User: How can an antibody grip a surface that mixes small helical side chains, exposed loop backbone and charges of both signs? My target is a bacterial tautomerase family protein.

Target: MPLVRIDLCRGKTAVHRAAIRDGVYRALCATFDVPEDDRFAIVTEHNPEDFSFDRSYLGVERSDDLVVVQLTVSRTRGVAQKKALYAAIAHNLSDEPGLRPDDVLVILAENGREDWSFGRGVASYIP

Starting Fv: VH: QITLKESGPTLVKPTQTLTLTCTVSGFSVSRYAVHWIRQPPGKALEWLGVIYAIGLVYYNAAFMSRLTITKDNSKNQVVLTMNNMDPVDTATYYCARAERGEESKMYWGQGTLVTVSS VL: DIQMTQSPSSLSASVGDRVTITCKASQDIYDSLAWYQQKPGKAPKLLIYDGIFRHTGVPDRFSGSGYGTDFTFTISSLQPEDIATYFCQQLYDSPWTFGQGTKLEIK

Advisor: It has to cover nonpolar patches while finding partners for the polar groups it buries. All structures and binding outcomes here are computed predictions, not measurements. Numbering is sequential along each chain.

User: What does heavy-chain A53G do?

Advisor: It is computed to be favorable and becomes the current lead. In CDR-H2, Ala53 rests against target Ala30, which glycine only grazes. Reduced contact does not explain the gain, though backbone freedom might.

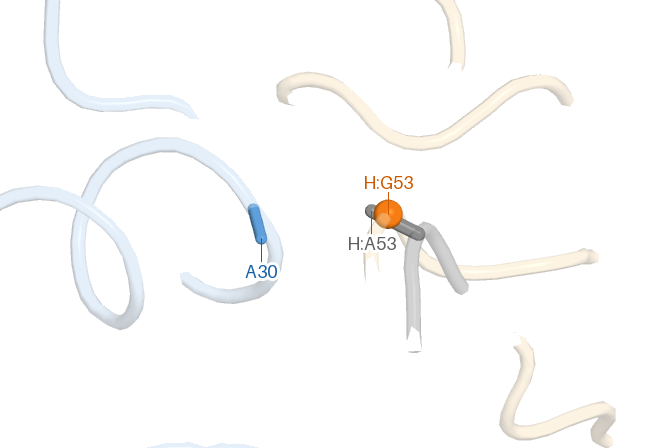
Heavy-chain A53G beside target Ala30, with the old side chain gray, the new orange and target residues blue. Only one of the repeated predictions is pictured each time, with dashes for its possible hydrogen bonds; the text counts only contacts that most of the models share.

User: What about light-chain Y92Q with D93W?

Advisor: The pair is computed to be strongly unfavorable and is dropped. In the lead's CDR-L3, Tyr92 lies along target Thr76 to Gly78, while Asp93 hydrogen-bonds to the backbone of target Val79 and Ala80. The mutant has no reliable pose, and neither mutation can be blamed alone.

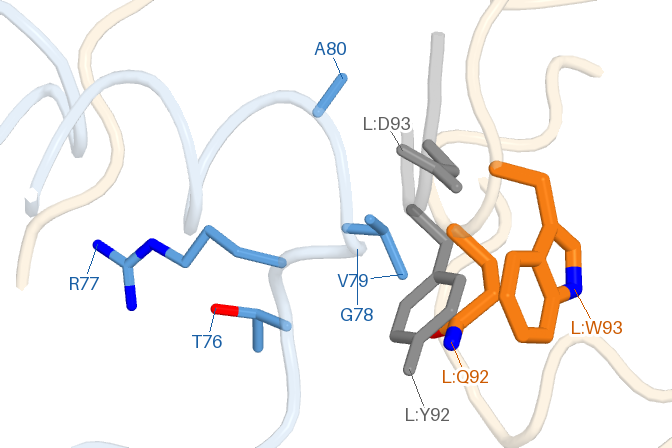
Light-chain Y92Q and D93W laid onto the earlier pose, beside target Thr76 to Ala80.

User: And heavy-chain Y32H?

Advisor: It comes out about neutral, so the lead stands. In CDR-H1, Tyr32 touches target Cys29 and Glu36 and hydrogen-bonds to the backbone of Val34 and Glu36. Histidine touches and bonds to Glu36 alone, apparently an adequate substitute.

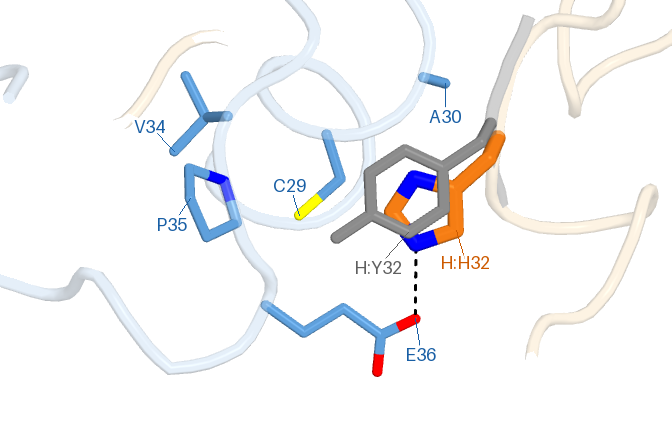
Heavy-chain Y32H near target Cys29, Val34 and Glu36.

User: How does heavy-chain Y52Q fare?

Advisor: The computed effect is strongly unfavorable, so tyrosine stays. Its ring sits against target Thr31 and Ala84, whereas the glutamine mutant cannot be placed confidently. A flexible amide probably covers this helical patch less well than a broad ring.

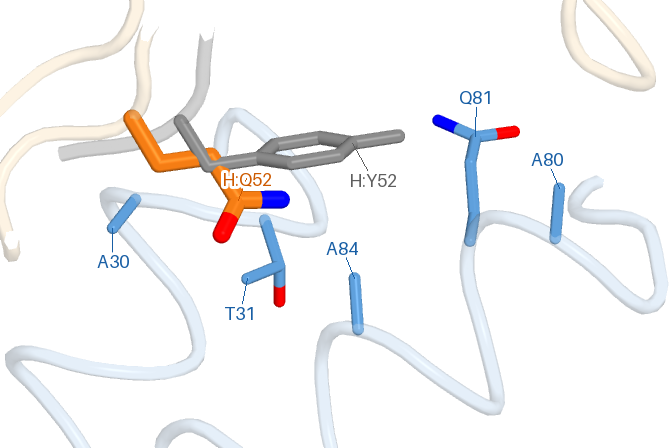
Heavy-chain Y52Q near target Thr31 and Ala84.

User: Suppose heavy-chain Y32L and E99W come together?

Advisor: They are computed to be very unfavorable, and neither is kept. Leucine lacks the hydroxyl that Tyr32 offers the target backbone, and tryptophan adds bulk where CDR-H3 Glu99 meets target Pro35. Either could matter, but no dependable pose emerges.

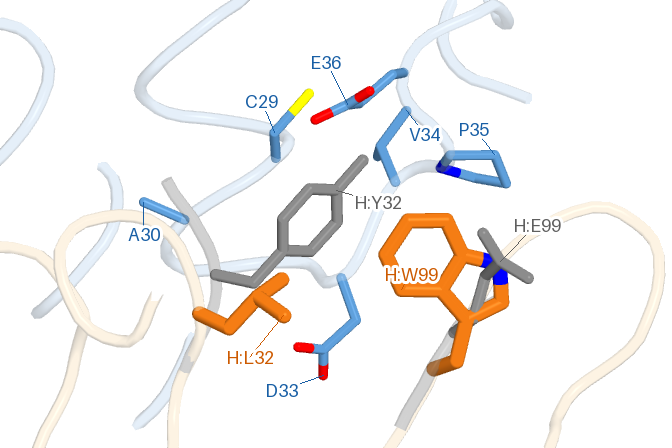
Heavy-chain Y32L and E99W around target Cys29, Val34 and Pro35.

User: What of heavy-chain Y32R with light-chain D93E?

Advisor: This mutant is computed to be favorable and becomes the current lead. Heavy-chain Arg32 hydrogen-bonds to the backbone of target Cys29 and Val34, where tyrosine reaches Val34 and Glu36. Light-chain Glu93 preserves aspartate's backbone bonds and adds contact with target Val79.

Arginine suits backbone carbonyls and glutamate suits backbone NH groups, so either may contribute. The gain comes despite a lost salt bridge between heavy-chain Arg100 and target Asp33.

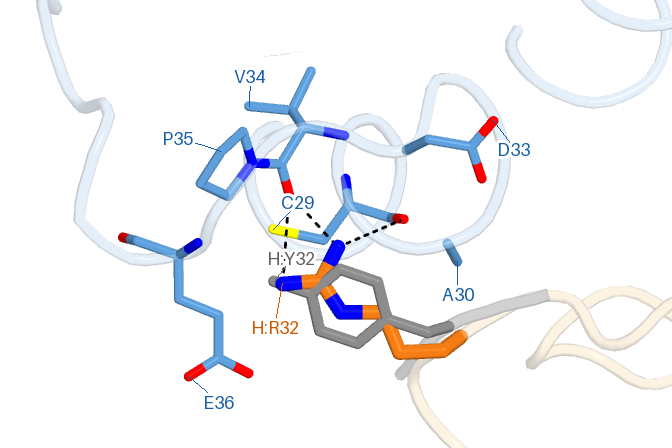
Heavy-chain Y32R beside target Cys29 and Val34.

User: What happens with light-chain S32T?

Advisor: The prediction is essentially unchanged, and serine stays. Its hydrogen bond from CDR-L1 to the backbone of target Thr76 gives way to threonine packing there, while heavy-chain Arg100 regains its salt bridge. These changes may offset each other.

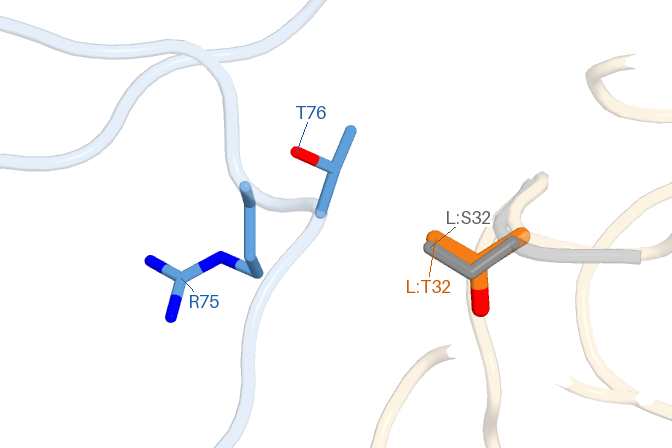
Light-chain S32T beside target Arg75 and Thr76.

User: And light-chain Y30I plus S32R?

Advisor: That combination is computed to be strongly unfavorable and is set aside. Isoleucine still touches target Arg75, and arginine keeps serine's backbone bond while pressing against target Thr76. However, heavy-chain Arg100 loses its own bond to Thr76. Crowding there, or loss of the aromatic ring, could be responsible.

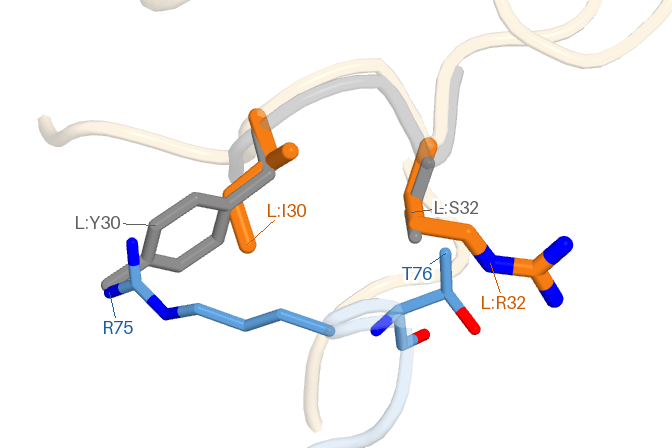
Light-chain Y30I and S32R beside target Arg75 and Thr76.

User: How about heavy-chain A98K and G101V?

Advisor: They are computed to be highly unfavorable, leaving the lead unchanged. In CDR-H3, Ala98 and Gly101 only brush target Asp33 and Pro35, respectively. Larger side chains may distort the loop, but the mutant's placement is too uncertain to tell.

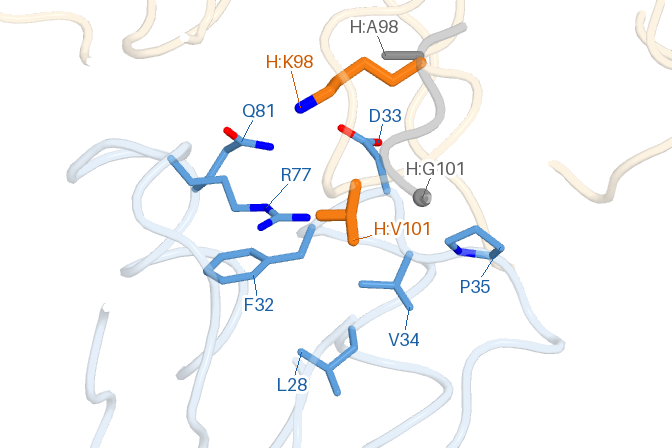
Heavy-chain A98K and G101V laid onto the earlier pose, near target Asp33 and Pro35.

User: What about heavy-chain G53A with light-chain D31E?

Advisor: Together they are computed to be favorable, and both enter the current lead. The restored heavy-chain Ala53, like glycine, scarcely reaches target Ala30. Light-chain Glu31 keeps aspartate's salt bridge to target Arg113 and adds packing against Arg113 and Thr76.

Nearby, light-chain Asp50 and Ile52 gain contacts with Arg113 as Phe53 loses its own, and light-chain Tyr92 reaches target Arg75. Glutamate's extra length is a plausible cause, although it is not tested alone.

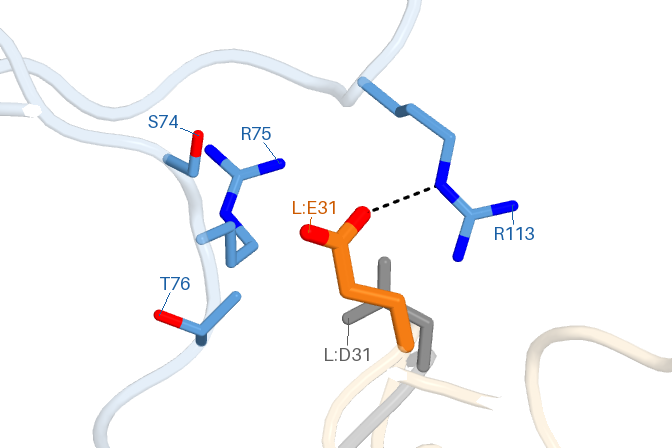
Light-chain D31E near target Thr76 and Arg113.

User: What do heavy-chain I54Y and R100D do?

Advisor: Their computed effect is strongly unfavorable, so both are discarded. The lead's Ile54 fits against target Ala87, Ala88 and His91, while its Arg100 spans target Asp33, Thr76 and Arg77. Added bulk and reversed charge may each disturb these sites, but there is no trustworthy pose to inspect.

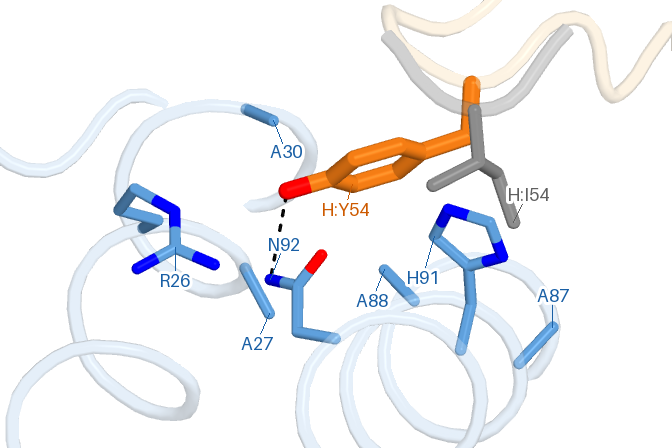
Heavy-chain I54Y near target Ala87, Ala88 and His91.

User: And heavy-chain L56F with light-chain Y30V?

Advisor: This mutant is computed to be very unfavorable and is not kept. Leucine's contact with target Ala84 shifts to Ala87 with phenylalanine. Valine still touches target Arg75, which gains a salt bridge to light-chain Asp28 but loses light-chain Tyr92. Poorer fit at either site may outweigh the new charge pair.

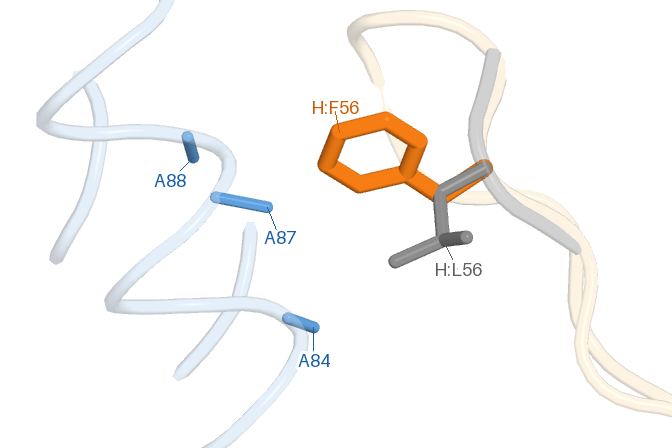
Heavy-chain L56F near target Ala84, Ala87 and Ala88.

User: How does heavy-chain E99L with light-chain Y92L compare?

Advisor: It is computed to be strongly unfavorable, so the lead holds. Heavy-chain Leu99 still meets target Pro35. Light-chain Leu92 keeps the backbone bond to target Gly78 but loses tyrosine's packing against Arg75 and Gly78, suggesting that the ring's breadth matters. Heavy-chain Ile54 also loses target His91, and light-chain Glu31 its salt bridge. Neither mutation's share is isolated.

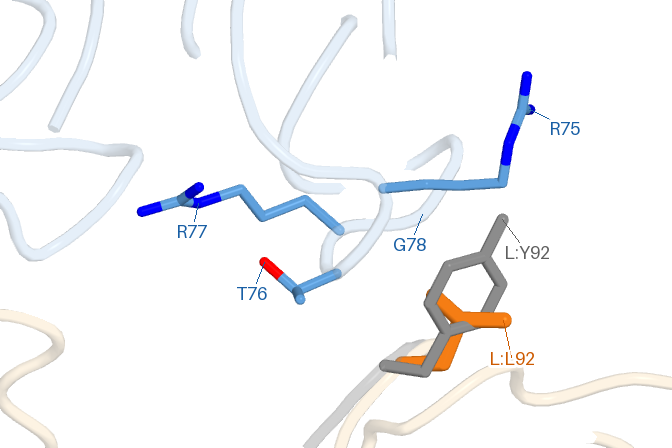
Light-chain Y92L along target Arg75 to Gly78.

User: What about heavy-chain R100D alone?

Advisor: By itself it is computed to be strongly unfavorable, and arginine stays. Arg100 pairs its backbone with target Asp33, hydrogen-bonds to the Thr76 backbone and lies against Arg77 despite their like charges. Aspartate might seem a better neighbor for Arg77, yet yields no reliable pose. It probably lacks the reach and donor groups, and Asp33 may repel it.

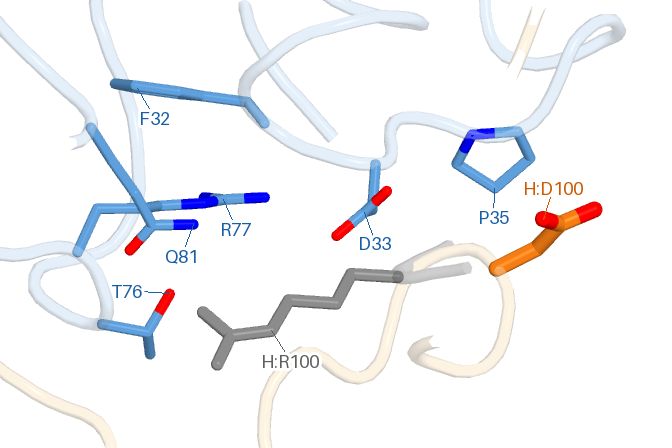
Heavy-chain R100D among target Asp33, Thr76 and Arg77.

User: And light-chain E31K?

Advisor: The computed result is unfavorable, so glutamate remains. Lysine still contacts target Thr76 and Arg113, but the salt bridge disappears, as does light-chain Tyr92's contact with target Arg75. This suggests that length cannot replace negative charge here.

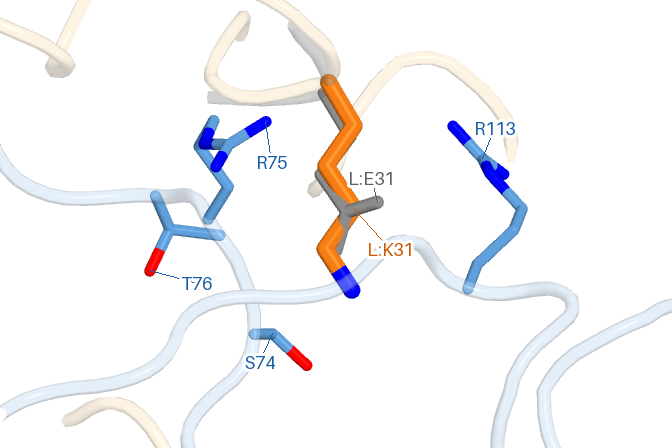
Light-chain E31K near target Thr76 and Arg113.

User: What about heavy-chain R100T with light-chain Y92A?

Advisor: The pair is computed to be highly unfavorable and is rejected. Both mutations shorten side chains that lie against target Thr76 and Arg77, probably leaving that loop poorly covered. No confident placement results, and their effects cannot be separated.

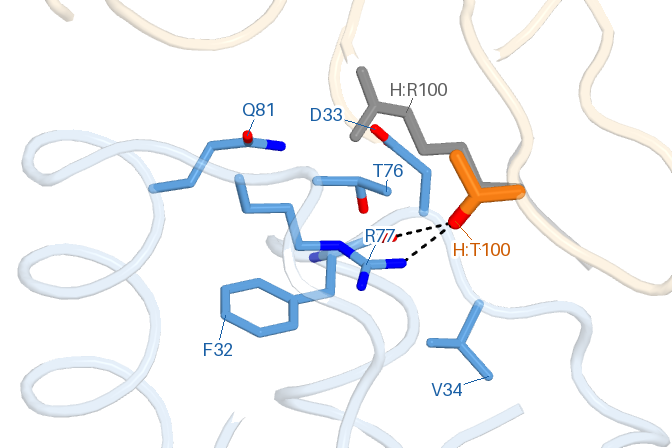
Heavy-chain R100T near target Asp33, Thr76 and Arg77.

User: Which design ranks highest overall?

Advisor: The current lead, which differs from the start by heavy-chain Y32R and light-chain D31E and D93E. Its predicted binding is far more favorable than the start's, and its modelled interface is moderately confident.

Sequence: VH: QITLKESGPTLVKPTQTLTLTCTVSGFSVSRRAVHWIRQPPGKALEWLGVIYAIGLVYYNAAFMSRLTITKDNSKNQVVLTMNNMDPVDTATYYCARAERGEESKMYWGQGTLVTVSS VL: DIQMTQSPSSLSASVGDRVTITCKASQDIYESLAWYQQKPGKAPKLLIYDGIFRHTGVPDRFSGSGYGTDFTFTISSLQPEDIATYFCQQLYESPWTFGQGTKLEIK

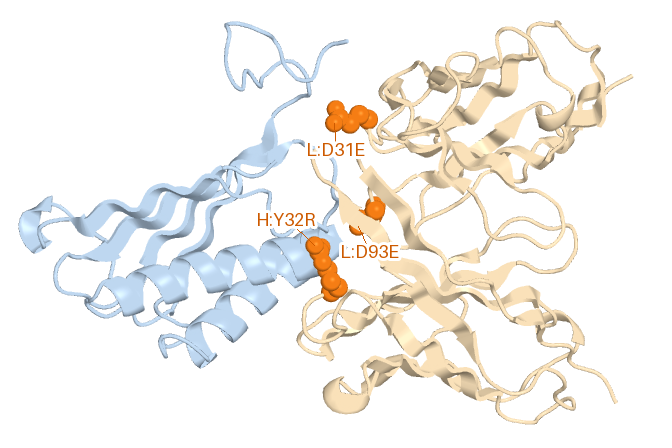
The whole final complex, with the target pale blue, the binder pale orange and side chains that differ from the start as orange spheres.

User: So what does this target want from a binder?

Advisor: The predictions favor long polar side chains that reach the target's backbone: arginine at heavy-chain 100 and, on evidence from a paired change, arginine at heavy-chain 32 and glutamate at light-chain 93. They also favor an acid at light-chain 31 facing target Arg113, tyrosine at heavy-chain 52 against the helices, and probably tyrosine at light-chain 92 along target Arg75 to Gly78.

They argue against reversing the charge at heavy-chain 100 or light-chain 31, or putting glutamine at heavy-chain 52. Less certainly, since these mutations come in pairs, they disfavor removing the rings at light-chain 30 and 92, or adding bulk at light-chain 32 and heavy-chain 54, 56, 98, 99 and 101.